Designing a nanobody against a CheY-like protein from Dyella

The target is a CheY-like chemotaxis protein from Dyella, or possibly one domain of it. The site is a helical surface with a hydrophobic middle and acidic edges, together with nearby loops.

Target sequence: MSAESPNADIGDQQPPRPRVLVVEDQDDVRAILCAMLEELGFEVMSAINADVAHALLAAGGRFDLLLTDVNMPGSFDGAQLAFLAREIDPNMMIVVASGRIDEAAGRLPADLSILRKPFGLEELVAVVGNRRHRPDEQASDVVA

Starting nanobody sequence: EVQLVESGGGLVQAGGSLRLSCVASGISLIDRALAWYRQPPGNERDWVATIFRSRTSYADSVKGRFTVSRDNAKNTLYLQMNSLEPEDTATYYCWDYFDNIWGQGTLVTVSS

The two are predicted to dock like this:
């Protein structure tokens, strides 16, 4: 997995930034998560609950990463969102944030990454790794 | 062992300015996600602003009037408040996201 870095000089065409959808109902936490993901180079869109997030995905929004809280008010929660998101886009990376990982694990699709809140850049990097884009949308031949 | 101590509150006329400080001890603020909150009299705490590294975010009610910043040499978080309005009257708190640490608060009163 690689992305081409932009040139320092003229007319440089920056590679497309990986896109993330952040789903978090608390304004303060959502602002923090967005700031951390922007620091990692993501183009960030956010949603206040699973209903808004689902509407964005159902309307054809494409993201490299979904980062969702598990417990949120609304018609359904983040665990249900993870199942729906997997159905809509099987290639999107899904990371679930929870204050209680052991309570969340039984309610999620298999093979998801789970982060315990609170977490910082180091934990996010460990989960996302160097794959900032979806597996099927690799940038053209890039530096190693 | 980690402490956040706010200061700089006081009485100010509407339209005035005030700068709040939050000094940290026992922890370096450099890599912290930090926020300001305020609690108006008789109401719940409301989020005001967040800073993480060079990135900042603000509640709609304060955008364009308030600026959050950090001085790493002094291990201090700031909130510059301009064009103050009576509805900005509140006790202001700083908060560290990673350890869930709150300061004791500093009272700001904006008189009309």
């Amino acid at each position: 997995m690689s992305a081409e870095s932009p040139n320092a000089d003229i007319g440089d065409q920056q590679p497309p930034r990986p896109r993330v959808l952040v789903v978090e109902d608390q304004d303060d936490v959502r602002a923090i998560l967005c700031a951390m993901l922007e620091e990692l180079g993501f183009e960030v869109m956010s949603a206040i609950n699973a209903d808004v997030a689902h509407a964005l995905l159902a309307a054809g929004g494409r993201f490299d990463l979904l980062l969702t809280d598990v417990n949120m008010p609304g018609s359904f929660d983040g665990a249900q969102l993870a199942f729906l998101a997997r159905e809509i886009d099987p290639n999107m990376m899904i990371v679930v944030a929870s204050g209680r990982i052991d309570e969340a694990a039984g309610r999620l699709p298999a093979d998801l990454s789970i982060l315990r809140k609170p977490f910082g850049l180091e934990e996010l990097v460990a989960v996302v790794g160097n794959r900032r884009h979806r597996p099927d949308e690799q940038a053209s031949d890039v530096v190693a | 062992e980690v402490q956040l101590v706010e200061s700089g509150g006081g009485l100010v006329q509407a339209g005035g300015s005030l700068r709040l400080s939050c000094v940290a001890s026992g922890i370096s603020l450099i890599d912290r996600a930090l926020a300001w909150y305020r609690q108006p009299p008789g109401n719940e705490r409301d989020w005001v602003a967040t800073i993480f590294r060079s990135r900042t975010s603000y509640a709609d009610s304060v955008k364009g009037r308030f600026t959050v910043s950090r001085d790493n040499a002094k291990n201090t978080l700031y909130l510059q408040m301009n064009s103050l309005e009576p509805e900005d009257t509140a006790t202001y708190y700083c908060w560290d996201y990673f350890d869930n640490i709150w300061g004791q608060g500093t009272l700001v009163t904006v008189s009309s």

Every structure and outcome here comes from computation, and none has been measured in an experiment. Residues are numbered sequentially along each chain, not by an antibody scheme.

In the starting model, binder Ala33, Thr50, Trp95 and Tyr97 surround target Ile32, while framework residues Tyr37 and Trp47 meet target Asp28. The binder's CDR2 loop faces target Ala35, Met36, Glu38 and Glu39, and its CDR3 reaches the target loop around Phe119.

1. Might D31N, Y97W and F98L together make the starting nanobody a weaker binder? Prediction: Not weaker; stronger, in fact. In CDR3, Trp97 keeps the tyrosine's contacts with target Ile32 and Pro118, reaches Val29 and Lys117, and hydrogen-bonds to the Phe119 backbone. Binder Leu98 stays against target Phe119 but gives up Gly120, and CDR1 position 31 has no lasting contact either way. The larger ring may explain the gain, though no change is isolated. All three are carried forward into the best design so far.

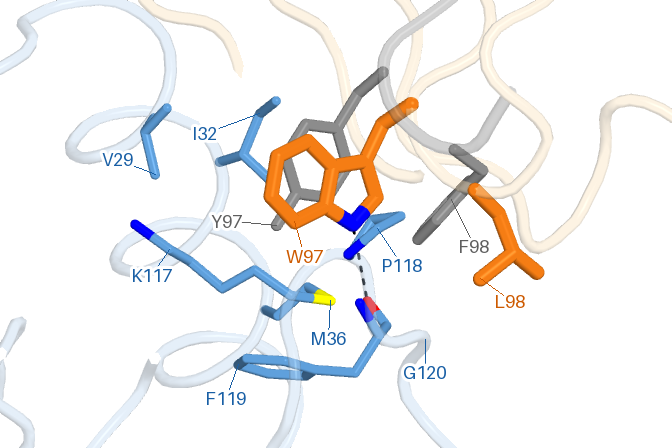
Y97W and F98L near target Val29, Ile32, Pro118 and Phe119, with old side chains gray, new ones orange and target residues blue. Only one of the repeated predictions is pictured each time, with dashes for its possible hydrogen bonds; the text goes by what most predictions agree on, which may be fewer bonds.

2. True or false: with R53I, the binder no longer binds as well as the best design so far? Prediction: False; it binds about as well. In CDR2, Ile53 still rests against target Glu39 but cannot form the arginine's salt bridge, and binder Arg55 loses its packing against that glutamate. This salt bridge appears dispensable, perhaps because Arg55 still supplies a positive charge nearby. The change is not kept.

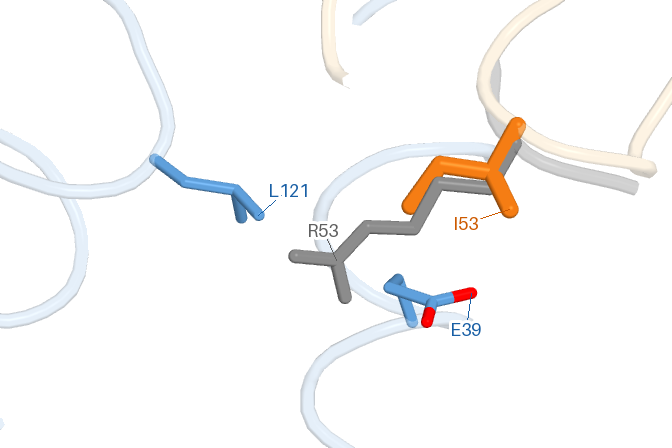
R53I beside target Glu39 and Leu121.

3. Would one anticipate the R55Y design to bind less well than the best design so far? Prediction: Yes, weaker binding is anticipated. Arg55 in CDR2 forms salt bridges with target Glu38 and Glu39 and a hydrogen bond to the Glu38 backbone. Tyrosine still lies against Ala35 and both glutamates but makes none of those polar links, suggesting that covering this acidic patch is worth less than pairing with it. Arg55 stays.

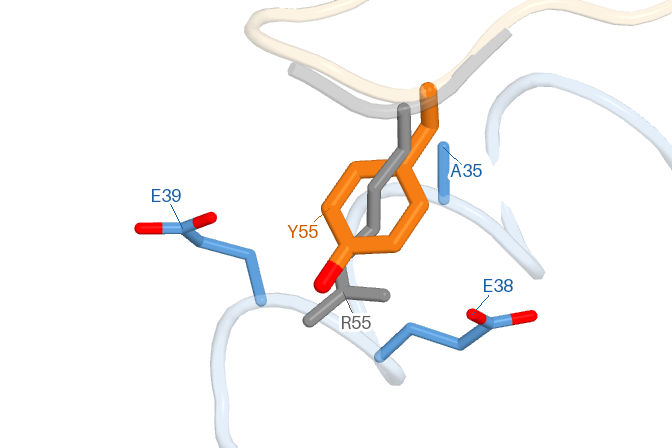
R55Y beside target Ala35, Glu38 and Glu39.

4. Are R55K, S57Y and W97F worth making together? Prediction: Probably not; binding is expected to fall. In CDR2, Tyr57 reaches much further than serine, meeting target Ala31, Cys34 and Ala35 and hydrogen-bonding to Glu38, while binder Ser54 gains hydrogen bonds to Glu39. However, binder positions 53 and 55 lose their salt bridges, and Phe97 lacks the tryptophan's backbone hydrogen bond and its reach to target Val29 and Lys117. The losses seem to outweigh the gains, and the design is set aside.

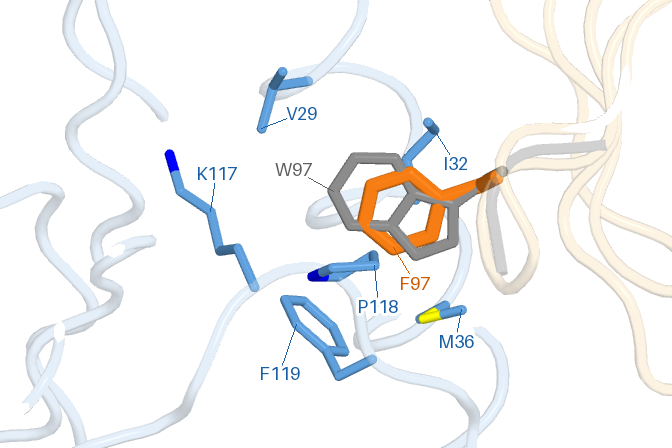
W97F among target Val29, Ile32, Lys117, Pro118 and Phe119.

5. Could R32N, W97Y and N100D make this a weaker binder? Prediction: Not weaker, just about equivalent. Binder positions 32 in CDR1 and 100 in CDR3 hold no stable contact before or after. Tyr97 loses target Val29 and Lys117 but keeps Ile32, Pro118 and, in this model, the hydrogen bond to the Phe119 backbone. An aromatic side chain that donates a hydrogen bond may be enough, which cautions against crediting tryptophan alone in design 1. The changes are not adopted.

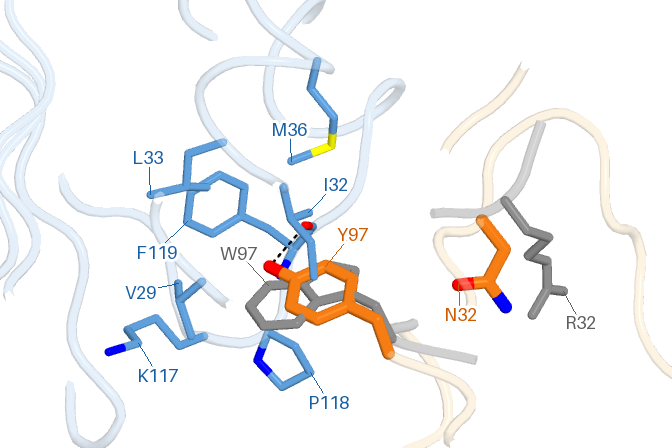
W97Y and R32N with target Val29, Ile32, Pro118 and Phe119.

6. True or false: W97M leaves the binder behind the best design so far? Prediction: True, it binds far less well. Trp97 spans the target's Ile32 helix and Pro118 loop, whereas with methionine the binder cannot be placed reliably, so its new contacts are unknown. Methionine is hydrophobic but flexible, with neither a flat ring nor a side-chain hydrogen-bond donor, which plausibly accounts for the drop. Trp97 is retained.

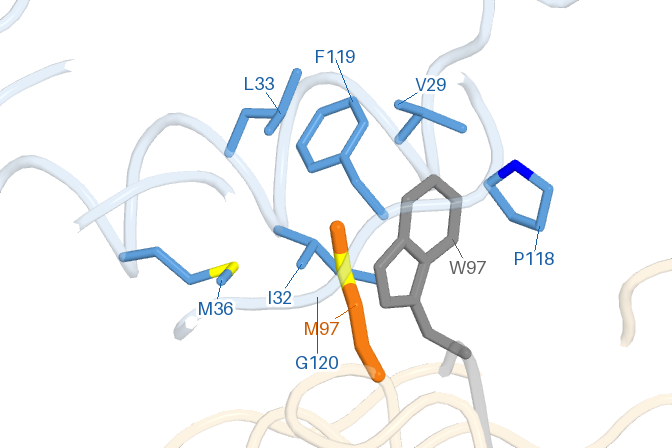
W97M near target Val29, Ile32, Met36 and Phe119.

7. Would one expect weaker binding from R53K, R55N and L98K? Prediction: Yes, a loss is expected. Binder Lys53 touches target Glu39 without a salt bridge, and the short, neutral Asn55 reaches only Ala35. In CDR3, Lys98 trades packing against target Phe119 for a salt bridge with Glu123. That new pairing apparently fails to make up for what is lost, although the three effects cannot be separated. None is kept.

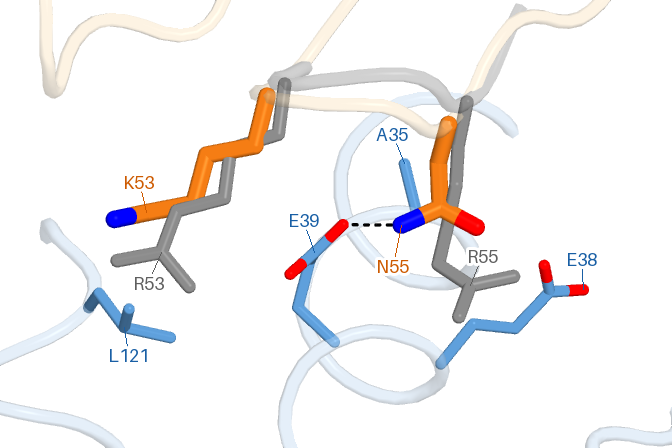
R55N and R53K with target Ala35, Glu38, Glu39 and Leu121.

8. How about W97R: is it worth it? Prediction: Probably not; binding is expected to fall sharply. The tryptophan's contacts with target Val29, Ile32, Lys117 and Pro118 give way to a model with no dependable binding arrangement. Arginine can donate hydrogen bonds, but it would put a positive charge on a largely hydrophobic patch beside Lys117, a likely mismatch. The change is dropped.

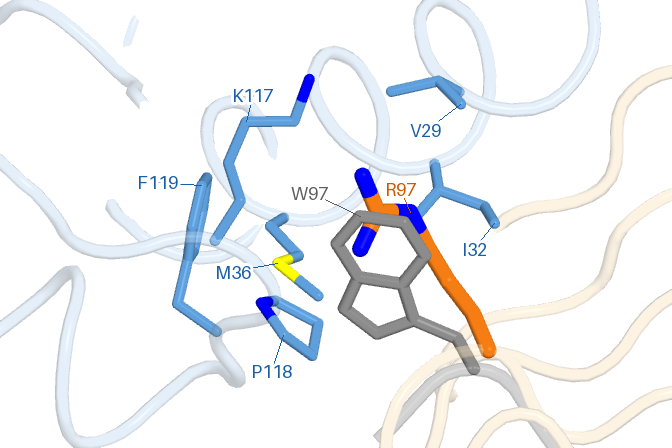
W97R among target Val29, Ile32, Lys117 and Pro118.

9. Might R53H, S57L and W97I weaken the binder? Prediction: Yes, and by a lot. Beforehand, binder Arg53 pairs with target Glu39, Ser57 grazes Ala31, and Trp97 links helix and loop. Afterwards, the complex is too uncertain for contacts to be read. Given designs 6 and 8, losing the aromatic ring is a reasonable suspect, but the two CDR2 changes could contribute. The best design so far stands.

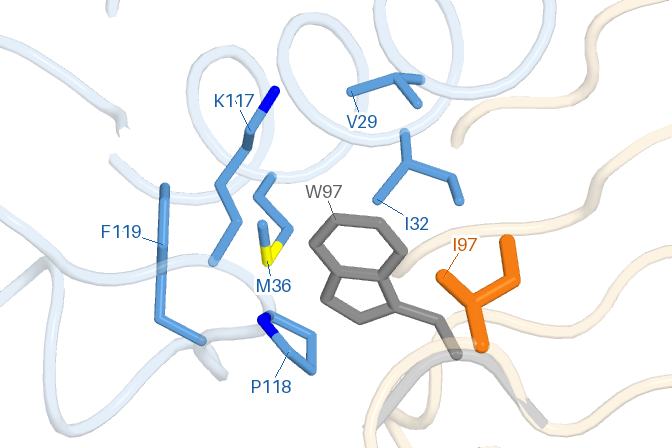
W97I, with the variant laid onto the earlier design's pose, near target Ile32, Pro118 and Phe119.

10. True or false: with F52L, the binder falls short of the best design so far? Prediction: False; it binds better now. In CDR2, Leu52 keeps the phenylalanine's hydrophobic partners, target Ala35, Met36 and Leu121, and no longer presses against Glu39. The smaller side chain may fit this patch without crowding the charged residue. The gain comes even though binder Arg55 now sits near target Arg132, another positive charge. F52L is carried forward into the new best design so far.

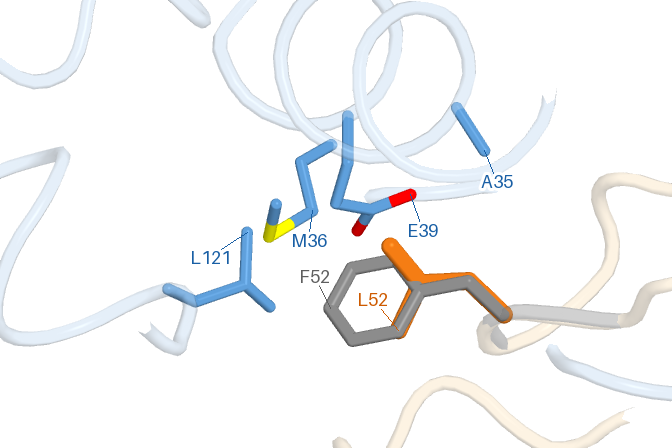
F52L, with the old binder laid onto the new pose, beside target Ala35, Met36, Glu39 and Leu121.

11. Would one anticipate a loss of binding from T50V, R53S and R55K? Prediction: No, comparable binding is anticipated. Within CDR2, Val50 settles against target Ala31 and Ile32, which threonine only brushes in the best design so far. Ser53 replaces the salt bridge to target Glu39 with a hydrogen bond. Lys55 touches Ala35 and Glu38 without the arginine's polar links, but also avoids the close approach to Arg132. Better packing and less repulsion may offset the lost salt bridges. The changes are not retained.

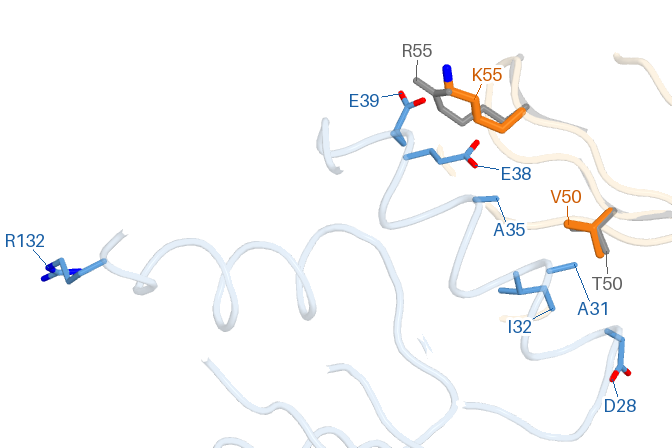
R55K and T50V with target Ala31, Ile32, Glu38, Glu39 and Arg132.

12. Is W97I worth making by itself? Prediction: Probably not; a steep fall in binding is expected. No trustworthy pose emerges, so this change alone suffices for a loss like that of design 9. Compact, branched isoleucine presumably cannot stretch from target Ile32 to Pro118 as the ring does, and its side chain has no hydrogen bond to offer the Phe119 backbone. Trp97 remains.

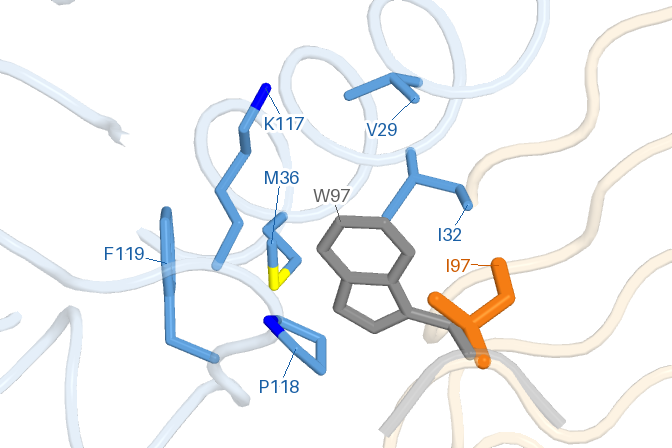
W97I, with the variant overlaid on the earlier design's pose, among target Val29, Ile32, Pro118 and Phe119.

13. Do L52E, R55L and L98I make this a weaker binder? Prediction: Yes, a much weaker one. The binder's placement becomes unreliable, so any explanation rests on the old contacts. Glu52 would bring a negative charge to target Ala35, Met36 and Leu121, and Leu55 could not pair with Glu38 or Glu39. How Ile98 affects the contact with target Phe119 is unknown. All three changes are discarded.

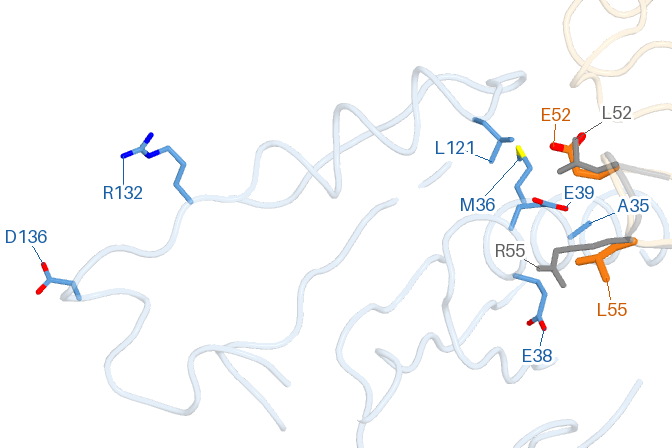
R55L and L52E near target Ala35, Met36, Glu38, Glu39 and Leu121.

14. True or false: with S54G, R55F and L98I, binding no longer matches the best design so far? Prediction: True, it is far weaker. Binder Phe55 lies against target Glu38 and Glu39 but loses Ala35, the salt bridges and the backbone hydrogen bond. Position 54 in CDR2 has no settled contact either way, and Ile98 meets target Phe119 as leucine does. The visible losses point to position 55, though glycine might also loosen the loop. Nothing is carried forward.

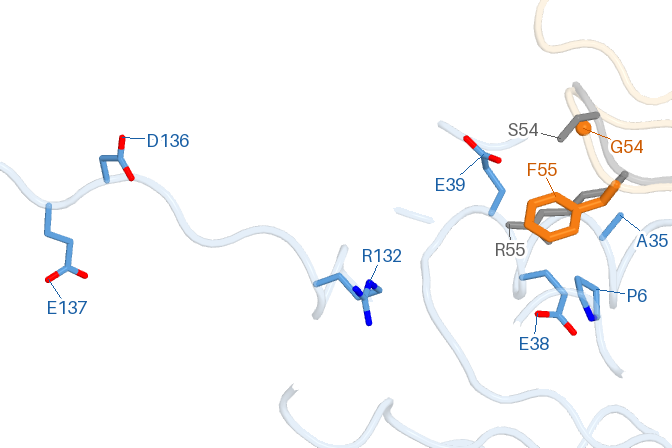
R55F and S54G with target Ala35, Glu38, Glu39 and Arg132.

15. Would one expect the W95F design to bind less well? Prediction: Yes, weaker binding is expected. Trp95 in CDR3 rests on target Ile32, a contact the smaller phenylalanine does not maintain. Binder Trp97 also loses touch with target Lys117, hinting that the large ring helps position its neighbour. Binder Arg55 is no longer close to target Arg132, but any relief seems too small to compensate. Trp95 stays.

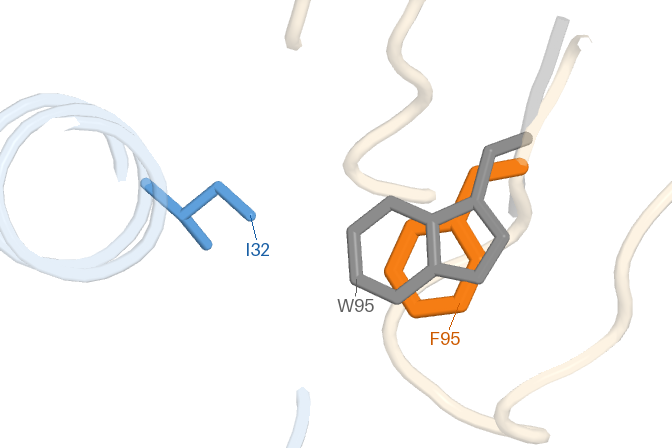
W95F beside target Ile32.

16. What about S54D, R55L and L98I: are they worth it? Prediction: Probably not; binding is expected to drop a long way. Binder Leu55 covers target Ala35, Glu38 and Glu39 with none of the arginine's polar links. Asp54, like serine, makes no consistent contact, though its charge may be unwelcome near the acidic patch. Ile98 still meets target Phe119, but it never appears without a change at 55, so its share is unclear. The design is not kept.

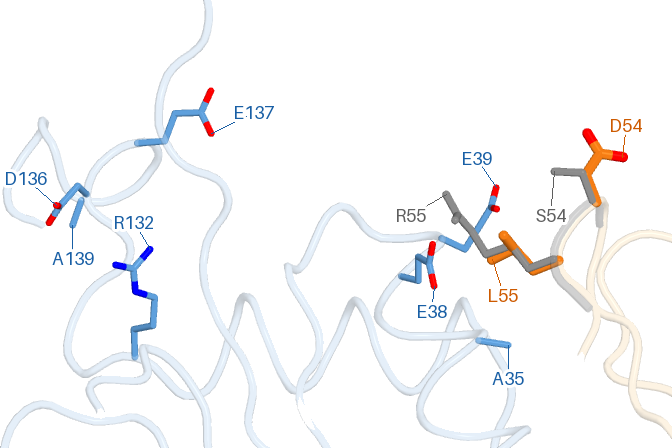
R55L and S54D near target Ala35, Glu38, Glu39 and Arg132.

The best design overall is design 10, which carries D31N, F52L, Y97W and F98L. It is predicted to bind better than the starting nanobody, with moderate confidence in the modelled interface.

Final sequence: EVQLVESGGGLVQAGGSLRLSCVASGISLINRALAWYRQPPGNERDWVATILRSRTSYADSVKGRFTVSRDNAKNTLYLQMNSLEPEDTATYYCWDWLDNIWGQGTLVTVSS

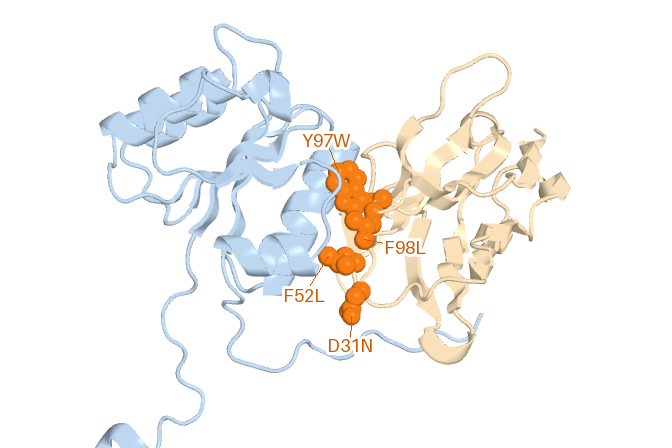
The whole final complex, with the target pale blue, the binder pale orange and the side chains that differ from the start as orange spheres.

What does this target want from a binder? The predictions favor large aromatic side chains around target Ile32. Binder position 95 does better with tryptophan than phenylalanine. Position 97 is best served by a ring that also hydrogen-bonds to the target's Phe119 backbone: tryptophan, or tyrosine in one comparable combination. Leucine is preferred to phenylalanine at binder position 52, against target Ala35, Met36 and Leu121. At position 55, arginine suits target Glu38 and Glu39, although lysine holds level alongside T50V and R53S. Position 53 is more forgiving. Binder Ala33, Tyr37, Trp47 and Leu98 complete the interface, but none is tested alone.

The predictions argue against methionine, isoleucine or arginine at 97 and against uncharged residues at 55. Acidic residues at 52 or 54 also look unfavorable, though that evidence comes only from combined changes.